The target is the nitrite reductase small subunit NirD from Paenibacillaceae: MEQYIVGQISEFPERRGKIFKMGELELAMFKLSDGTVKAVENSCPHKQGKLSEGIVCDGHVYCPLHDWKINLTNGLVQDPDEGCVKTYEVTVESNGNVVLHIDASRLKVS

The starting binder is an antibody Fv: VH: QVQLQESGPGLVAPSQSLSITCTVSGFSLTYYLMNWVRQPPGKGLEWLGMIFVSGAALYNSALKSRLSISKDNSKSQVFLKMNSLHTDDTARYYCARQTFPGLDYWGQGTTLTVSS VL: DIVLTQSPASLSASVGETVTITCRASGNITEMDAWYQQKQGKSPQLLVYSTDDLADGVPSRFSGSGSGTQYSLKINSLQPEDFGSYYCQHWDKSQITFGGGTKLEIK

Predicted structure:
């Protein structure tokens, strides 16, 4: 499990998705009202909508194309729809560093 | 205080190989991607490649056959090797730290002249 | 791969003017990852990231905007220290691409 410092928590906008790129990987990262940061792949499973452009409410993001509701903690699409998105662990350190935790196999760099 | 410093041979003959070292301080290579970028005299910026925390690398597809990027985390050093040098490889070579999505700290660069 | 086309290639303007530099992507992108300023003889410096976010210490007279294939860097009330070259940058999949650059000369 590798760790990447992706920025400071003060650099993350409230209620707006921030795009994070690493090779072929594109993540949508969201700073929530409780100060936590959630990261999911930036593609809705239905029609590939950019989740970074979606509305965030109560720990969920709504896909901008068809309003599929996706839980940001587990990546599951909520009823009545189905599917999932990959999630990525993010922690916020006491000094404000935002740290992505990722297995090197998920980076698709070869 | 974040610092990056490139060092290299300065002058190299055509067909030889380049080896440039980027020494960093104020941060750890175990947390950041690092990039190499070059700039020929009077011209724009050209990305050469990057190295991930794991040591895996991506390269500019047009130059991939001639490039190798590696690092030594314990020495805080990133290495660029380029084989089969041409006079067109004359440029200033920079290392830069990746933040998402940009390159937030750059070294001052080192000039390579490829000439006989 | 995404190609970035900057215009104009060079530009002269007077102190106090407002200038706009454009960067066109060859296909739709979600955002312009960065703009850099490079003063003559110096290393590039990050100016704007994520289309419209100013890097630390960058004056508010700089602003970025755009979507899809069209992105812009705007400099309000041009100052003498703004002389230099400007580059847009995008990371698409496994490749980082810079625009060809815009050289800004102050009259």
């Amino acid at each position: 499990m590798e760790q990447y410092i992706v920025g400071q928590i003060s650099e993350f906008p409230e209620r707006r998705g921030k795009i994070f790129k690493m090779g072929e990987l594109e993540l949508a990262m969201f700073k929530l009202s409780d100060g936590t940061v959630k990261a999911v792949e930036n593609s809705c499973p239905h029609k590939q909508g950019k989740l970074s452009e979606g509305i965030v409410c109560d720990g969920h993001v709504y896909c901008p194309l068809h309003d599929w509701k996706i839980n940001l903690t587990n990546g599951l699409v909520q009823d009545p729809d189905e599917g999932c998105v990959k999630t990525y662990e993010v922690t916020v350190e006491s000094n404000g560093n935002v740290v992505l935790h990722i297995d090197a196999s998920r980076l698709k760099v070869s | 205080q974040v610092q990056l410093q490139e060092s290299g041979p300065g002058l190299v003959a055509p067909s030889q190989s380049l080896s440039i070292t980027c020494t960093v301080s104020g941060f750890s290579l175990t947390y950041y991607l690092m990039n190499w970028v070059r700039q020929p005299p009077g011209k724009g910026l050209e990305w050469l490649g990057m190295i991930f925390v794991s040591g895996a690398a991506l390269y500019n597809s047009a130059l991939k056959s001639r490039l190798s990027i590696s690092k030594d985390n314990s020495k805080s050093q990133v290495f660029l090797k380029m084989n089969s040098l041409h006079t067109d490889d004359t440029a200033r070579y920079y290392c830069a730290r990746q933040t998402f999505p940009g390159l937030d700290y750059w070294g001052q660069g080192t000039t390579l002249t490829v000439s006989s | 791969d995404i190609v970035l086309t900057q215009s104009p290639a060079s530009l002269s303007a007077s102190v106090g003017e407002t200038v706009t530099i454009t960067c066109r992507a060859s296909g739709n992108i979600t955002e312009m990852d960065a703009w850099y300023q490079q003063k003559q003889g110096k290393s590039p410096q990050l100016l704007v990231y994520s289309t419209d976010d100013l890097a630390d210490g960058v004056p508010s007279r700089f602003s970025g905007s755009g979507s899809g294939t069209q992105y812009s860097l705007k400099i309000n009330s041009l100052q003498p220290e703004d002389f230099g070259s400007y580059y847009c940058q995008h990371w698409d999949k496994s490749q980082i691409t810079f625009g060809g650059g815009t050289k800004l000369e102050i009259k």

Binder residues are prefixed HC (heavy chain) or LC (light chain), and unprefixed residues belong to the target. Numbering is sequential along each chain. All structures and binding outcomes are computed rather than measured.

The site centers on two stretches of target strand, E2–G7 and K18–M22. HC Y31 and HC V53 hydrogen-bond along the first, while HC F100 lies against V6 and F20. HC F52 covers the nonpolar group of M22, L107 and V109. LC D33 and LC D53 form salt bridges with K21 and R16, respectively. Each mutant is compared with the parent sequence, the best design up to that point.

## Mutant 1: HC A56R

The predicted effect of HC A56R on binding is about neutral. In CDR-H2, alanine rests against V109, whereas the long, charged arginine only grazes A104 and S110. LC W91 picks up a V109 contact, which may offset losses that include the HC S54 hydrogen bond to E2. The substitution is not kept.

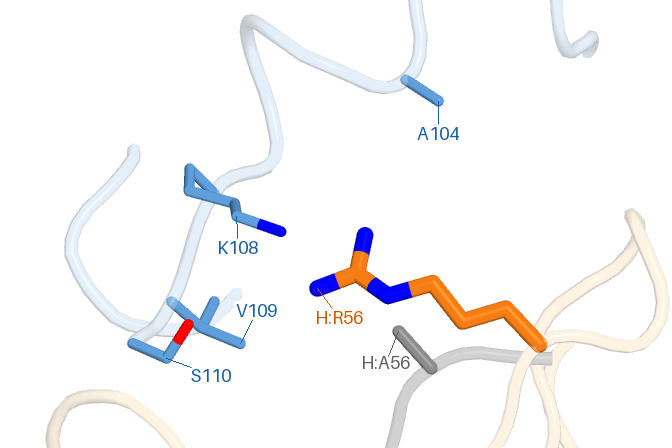
HC A56R near target A104, V109 and S110, with the old side chain gray, the new one orange and target residues blue. Each close-up shows one of several predicted models, with close polar atoms joined by dashes; the description keeps to bonds found in a majority of the models.

## Mutant 2: LC D33I/S50Y

LC D33I/S50Y is predicted to be strongly affinity-reducing, and no reliable complex emerges. Isoleucine cannot replace the CDR-L1 salt bridge to K21, and tyrosine adds bulk in CDR-L2 where serine just reaches K18. Either substitution could be responsible.

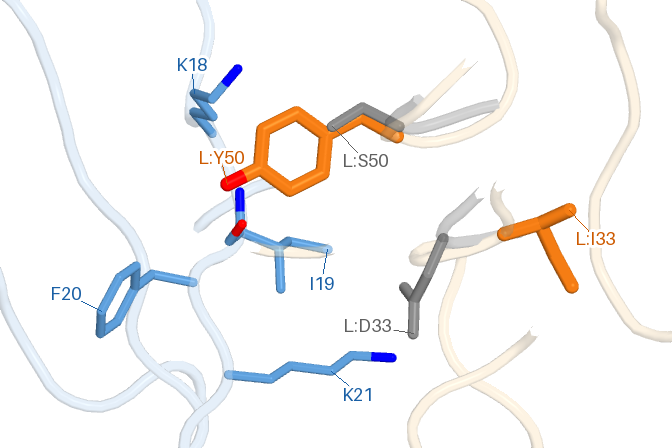
LC D33I/S50Y overlaid on the parent pose, beside target K18–K21.

## Mutant 3: HC Y32T

For HC Y32T, modelled binding is much weaker than for the parent sequence. The CDR-H1 tyrosine lies against I5, and a short, branched threonine probably cannot cover the same nonpolar surface. The mutant's placement on the target is uncertain.

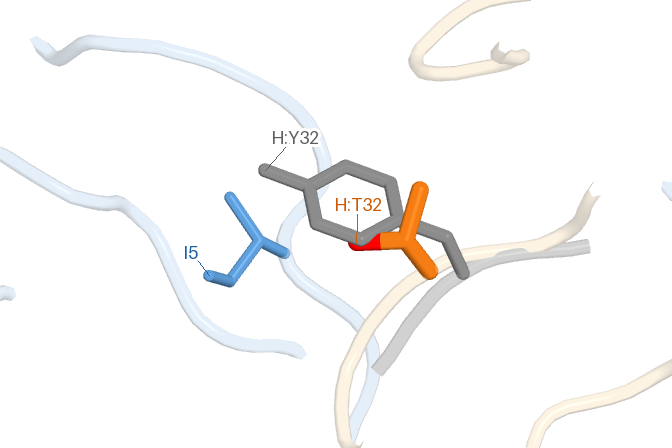
HC Y32T beside target I5.

## Mutant 4: HC F52L

The predicted affinity of HC F52L falls far below that of the parent sequence, with no dependable binding mode. The CDR-H2 phenylalanine touches M22, L107 and V109 at once. Leucine is also hydrophobic, so the broad, flat ring may be what this patch requires.

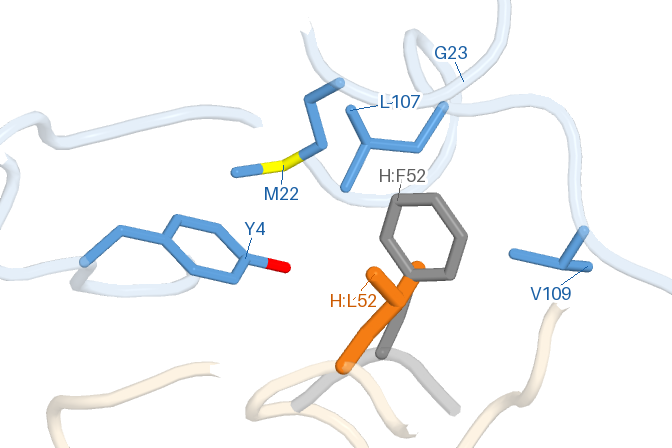
HC F52L with target M22, L107 and V109.

## Mutant 5: HC Y32W/LC K93H

One would expect HC Y32W/LC K93H to bind much more weakly than the parent sequence. Tryptophan enlarges the ring next to I5, while histidine replaces a positively charged CDR-L3 lysine lying against the acidic E24. The model finds no convincing arrangement, and this mutant cannot separate the two effects.

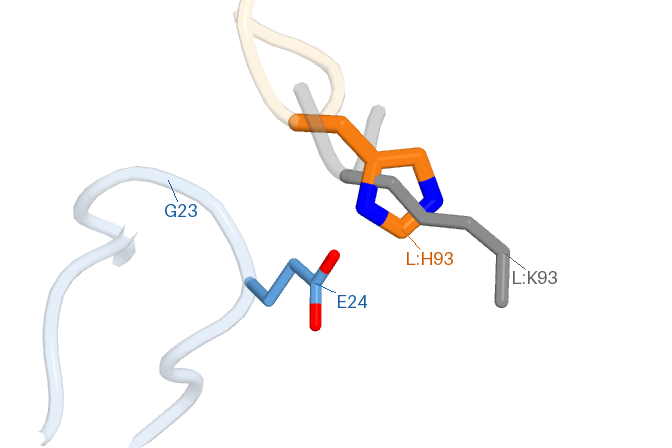
LC K93H near target G23 and E24.

## Mutant 6: HC V53L/F100V

The computed call for HC V53L/F100V is a large loss in binding. HC V53 sits against Y4 and hydrogen-bonds to it through its backbone, and HC F100 in CDR-H3 covers V6 and F20. Leucine may crowd the first site, or valine may underfill the second, but the complex is too uncertain to tell.

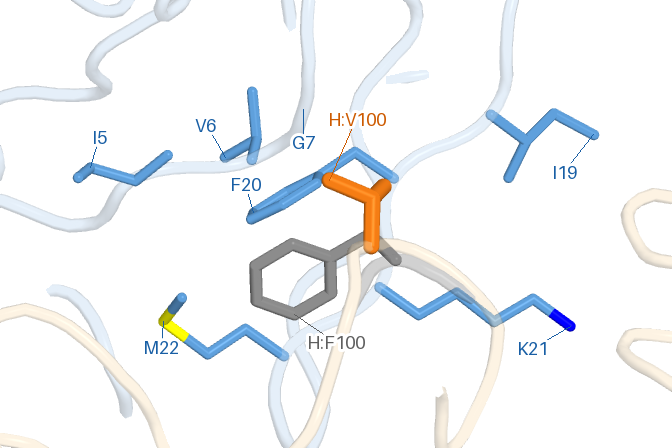
HC F100V superimposed on the parent pose, near target V6 and F20.

## Mutant 7: HC F100L

HC F100L has a favorable predicted effect on binding. Leucine keeps the F20 contact, reaches F12 and K18, and forms a backbone-to-backbone hydrogen bond with V6. Elsewhere, LC S50 gains a hydrogen bond to K18 and HC L33 loses contact with M22. Leucine, slimmer than phenylalanine but longer than valine, may let the loop settle against the strand while still filling the site. This mutant becomes the parent sequence.

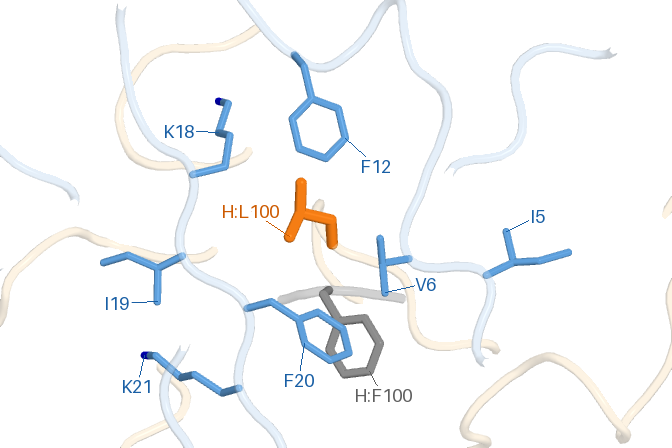
HC F100L among target V6, F12, K18 and F20.

## Mutant 8: HC Y32W

HC Y32W, now without the light-chain substitution, is classed by the prediction as strongly affinity-reducing. No reliable pose is obtained. Tryptophan retains aromatic character, but its larger ring system may fit less well than tyrosine beside I5.

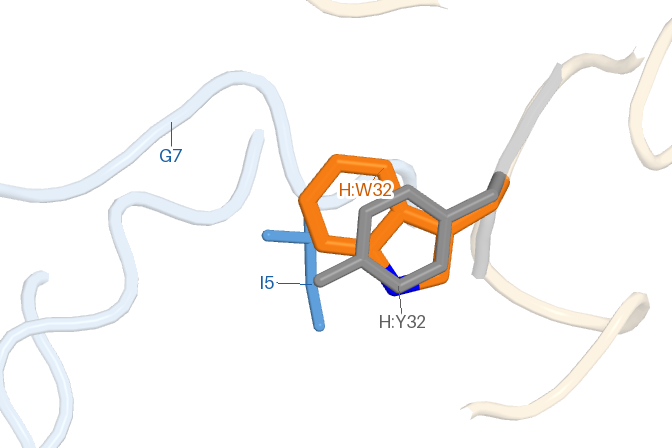
HC Y32W overlaid on the parent pose, near target I5 and G7.

## Mutant 9: HC A56R

Retested on the parent sequence carrying HC F100L, HC A56R gives much weaker predicted binding and an unresolved pose. The alanine still touches V109, as it did when the same substitution was neutral. The contacts do not explain the difference, which suggests that tolerance for arginine depends on the surrounding sequence.

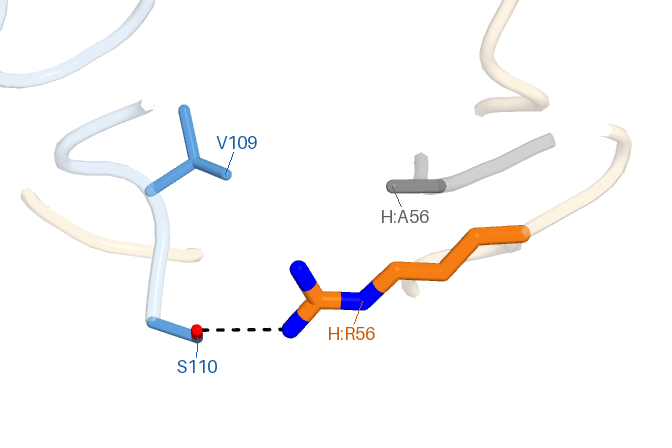
HC A56R beside target V109 and S110.

## Mutant 10: LC K93H

The modelled affinity of LC K93H alone trails that of the parent sequence by a wide margin, and the complex is poorly defined. The lysine now only brushes G23 and E24, so direct contact does not account for the loss. Attraction to E24 or an influence on loop shape may contribute.

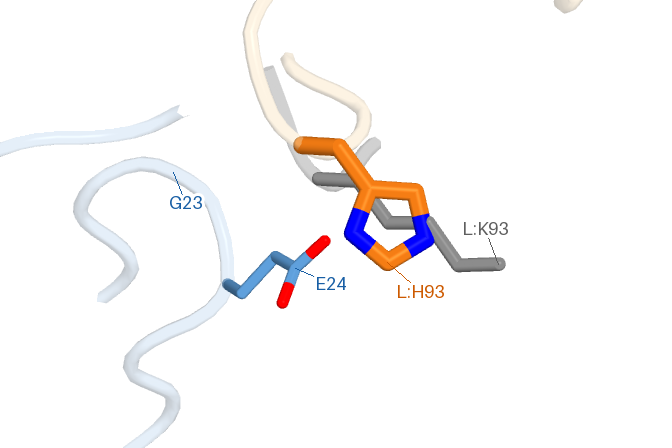
LC K93H with target G23 and E24.

## Mutant 11: HC Y32L

HC Y32L is expected to bind far less tightly than the parent sequence, with no trustworthy pose. Leucine offers I5 a nonpolar partner but lacks the ring and hydroxyl of tyrosine. Together with the threonine and tryptophan results, this suggests that shape matters here beyond hydrophobicity.

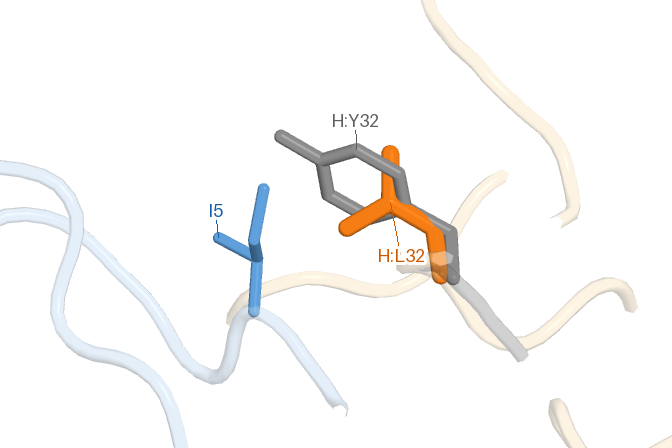
HC Y32L placed on the parent pose, next to target I5.

## Mutant 12: HC T30H

For HC T30H, the prediction is a large loss in binding, again without a credible complex. This CDR-H1 threonine has only marginal contact with Q3, so the contacts offer no explanation. Histidine might disturb the loop that presents HC Y31 and HC Y32.

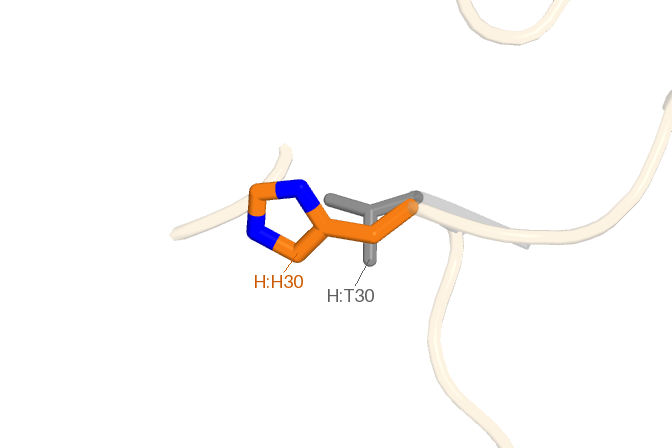
HC T30H, with no target residue close enough to be drawn.

## Mutant 13: LC T30S

The computed effect of LC T30S on binding is roughly neutral. The CDR-L1 threonine lies against I19 and E53, whereas serine, one methyl group smaller, only skims I19, E26 and K50. The LC S50 hydrogen bond to K18 also disappears, so neither that bond nor the methyl group seems essential. The parent sequence is retained.

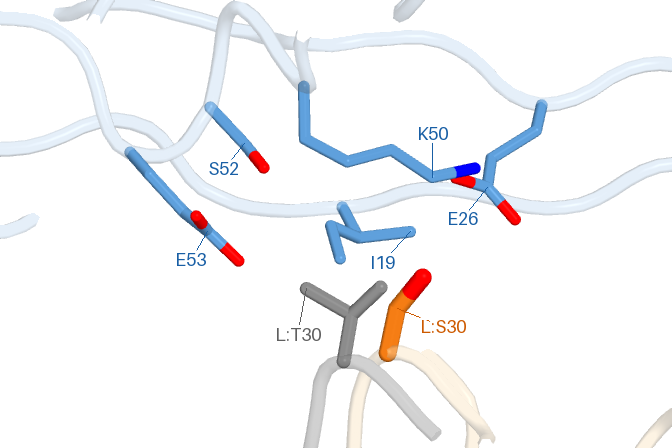
LC T30S near target I19, E26, K50 and E53.

## Mutant 14: LC W91Q

LC W91Q is predicted to be affinity-enhancing. The CDR-L3 tryptophan contacts K21 and M22 and hydrogen-bonds to K21 through its backbone. Glutamine gives up M22, keeps both K21 interactions and adds a hydrogen bond to the G23 backbone, while LC S94 comes to rest against G23. Glycine leaves its backbone accessible, which plausibly suits a slender polar side chain better than a bulky ring. The substitution is carried forward.

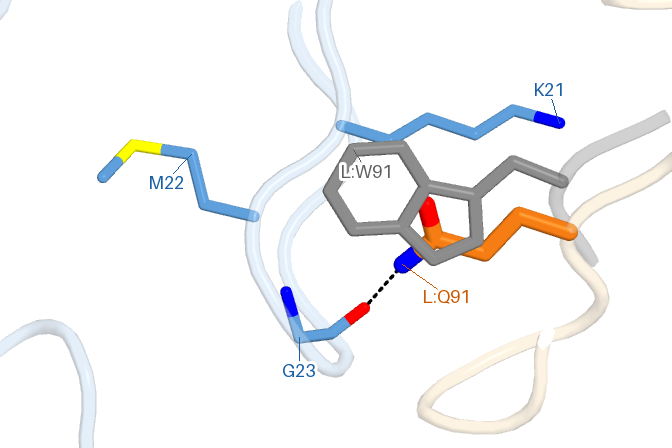
LC W91Q beside target K21, M22 and G23.

## Mutant 15: LC S94F

Relative to the parent sequence, LC S94F shows much weaker modelled binding. Serine sits against G23, but phenylalanine contacts E24 instead. The LC Q91 hydrogen bond to G23 is lost, as is the HC V53 contact with E2. New contacts from LC T30 to K50 and LC K93 to E24 do not compensate. The large ring probably displaces CDR-L3 from this polar turn.

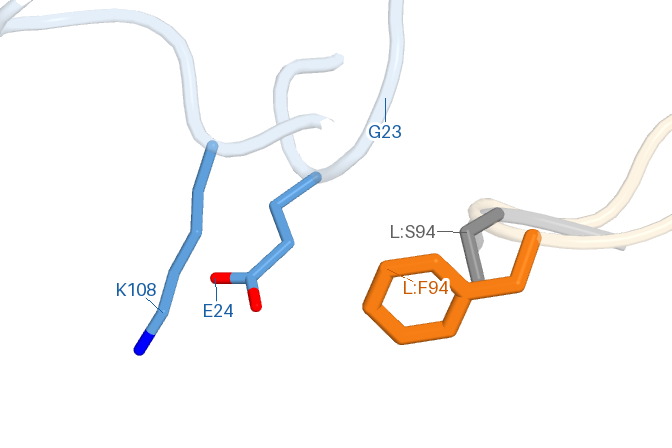
LC S94F near target G23, E24 and K108.

## Mutant 16: HC P101L/LC S94N

The predicted affinity of HC P101L/LC S94N exceeds that of the parent sequence. In CDR-H3, proline hardly reaches I19, whereas leucine lies against E11. Asparagine preserves the G23 contact and extends to E24, and LC T30 gains contact with K50. A modest polar side chain may fit the turn where phenylalanine does not, although neither substitution can be credited alone. Both enter the parent sequence.

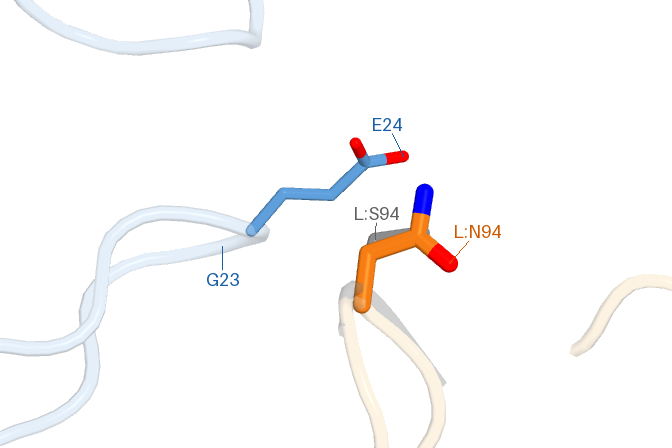
LC S94N with target G23 and E24.

## Mutant 17: HC Y32W

On the updated parent sequence, HC Y32W is expected to bind more weakly. This time a pose is obtained, with tryptophan touching I5 as tyrosine does. HC F52 gains contact with Y4, but HC S54 loses its hydrogen bond to E2, suggesting that the larger ring shifts the neighboring loop. Tyrosine is retained.

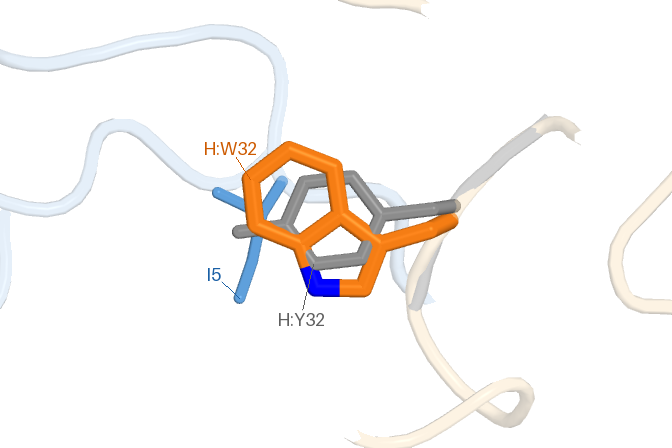
HC Y32W against target I5.

## Final design and target preferences

The best design is mutant 16, which carries HC F100L/P101L and LC W91Q/S94N: VH: QVQLQESGPGLVAPSQSLSITCTVSGFSLTYYLMNWVRQPPGKGLEWLGMIFVSGAALYNSALKSRLSISKDNSKSQVFLKMNSLHTDDTARYYCARQTLLGLDYWGQGTTLTVSS VL: DIVLTQSPASLSASVGETVTITCRASGNITEMDAWYQQKQGKSPQLLVYSTDDLADGVPSRFSGSGSGTQYSLKINSLQPEDFGSYYCQHQDKNQITFGGGTKLEIK

Its interface is modelled with confidence, and its predicted binding is far better than that of the starting Fv.

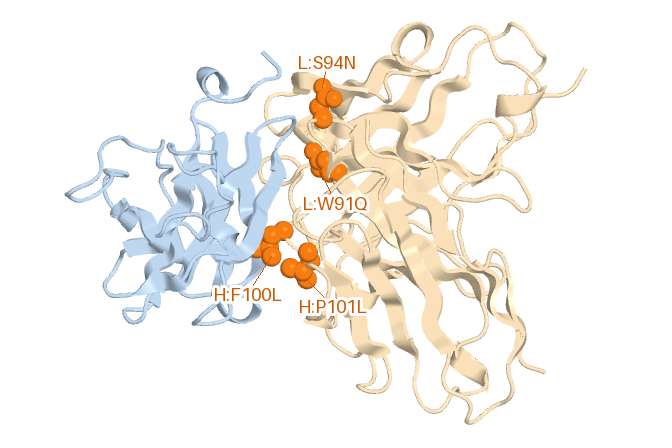
The final complex, with the target pale blue, the binder pale orange and side chains that differ from the start as orange spheres.

The predictions favor a binder that hydrogen-bonds along the E2–V6 strand through HC Y31, HC V53, HC S54 and HC L100, with well-fitted nonpolar side chains alongside. These are tyrosine at HC 32 against I5, phenylalanine at HC 52 against M22, L107 and V109, and leucine at HC 100 against V6, F12 and F20.

On the light-chain side, the models favor polar groups. LC Q91 hydrogen-bonds to K21 and G23, while LC D33, LC D52 and LC D53 form salt bridges across K21, R16 and K18, although no aspartate is tested alone. HC L101 and LC N94 are supported only as a pair, and LC 30 accepts threonine or serine.

The predictions argue against threonine, leucine or tryptophan at HC 32, leucine at HC 52 and phenylalanine at LC 94. Arginine at HC 56 is neutral at best. Histidine is disfavored at HC 30 and LC 93, even though both positions have little direct contact with the target.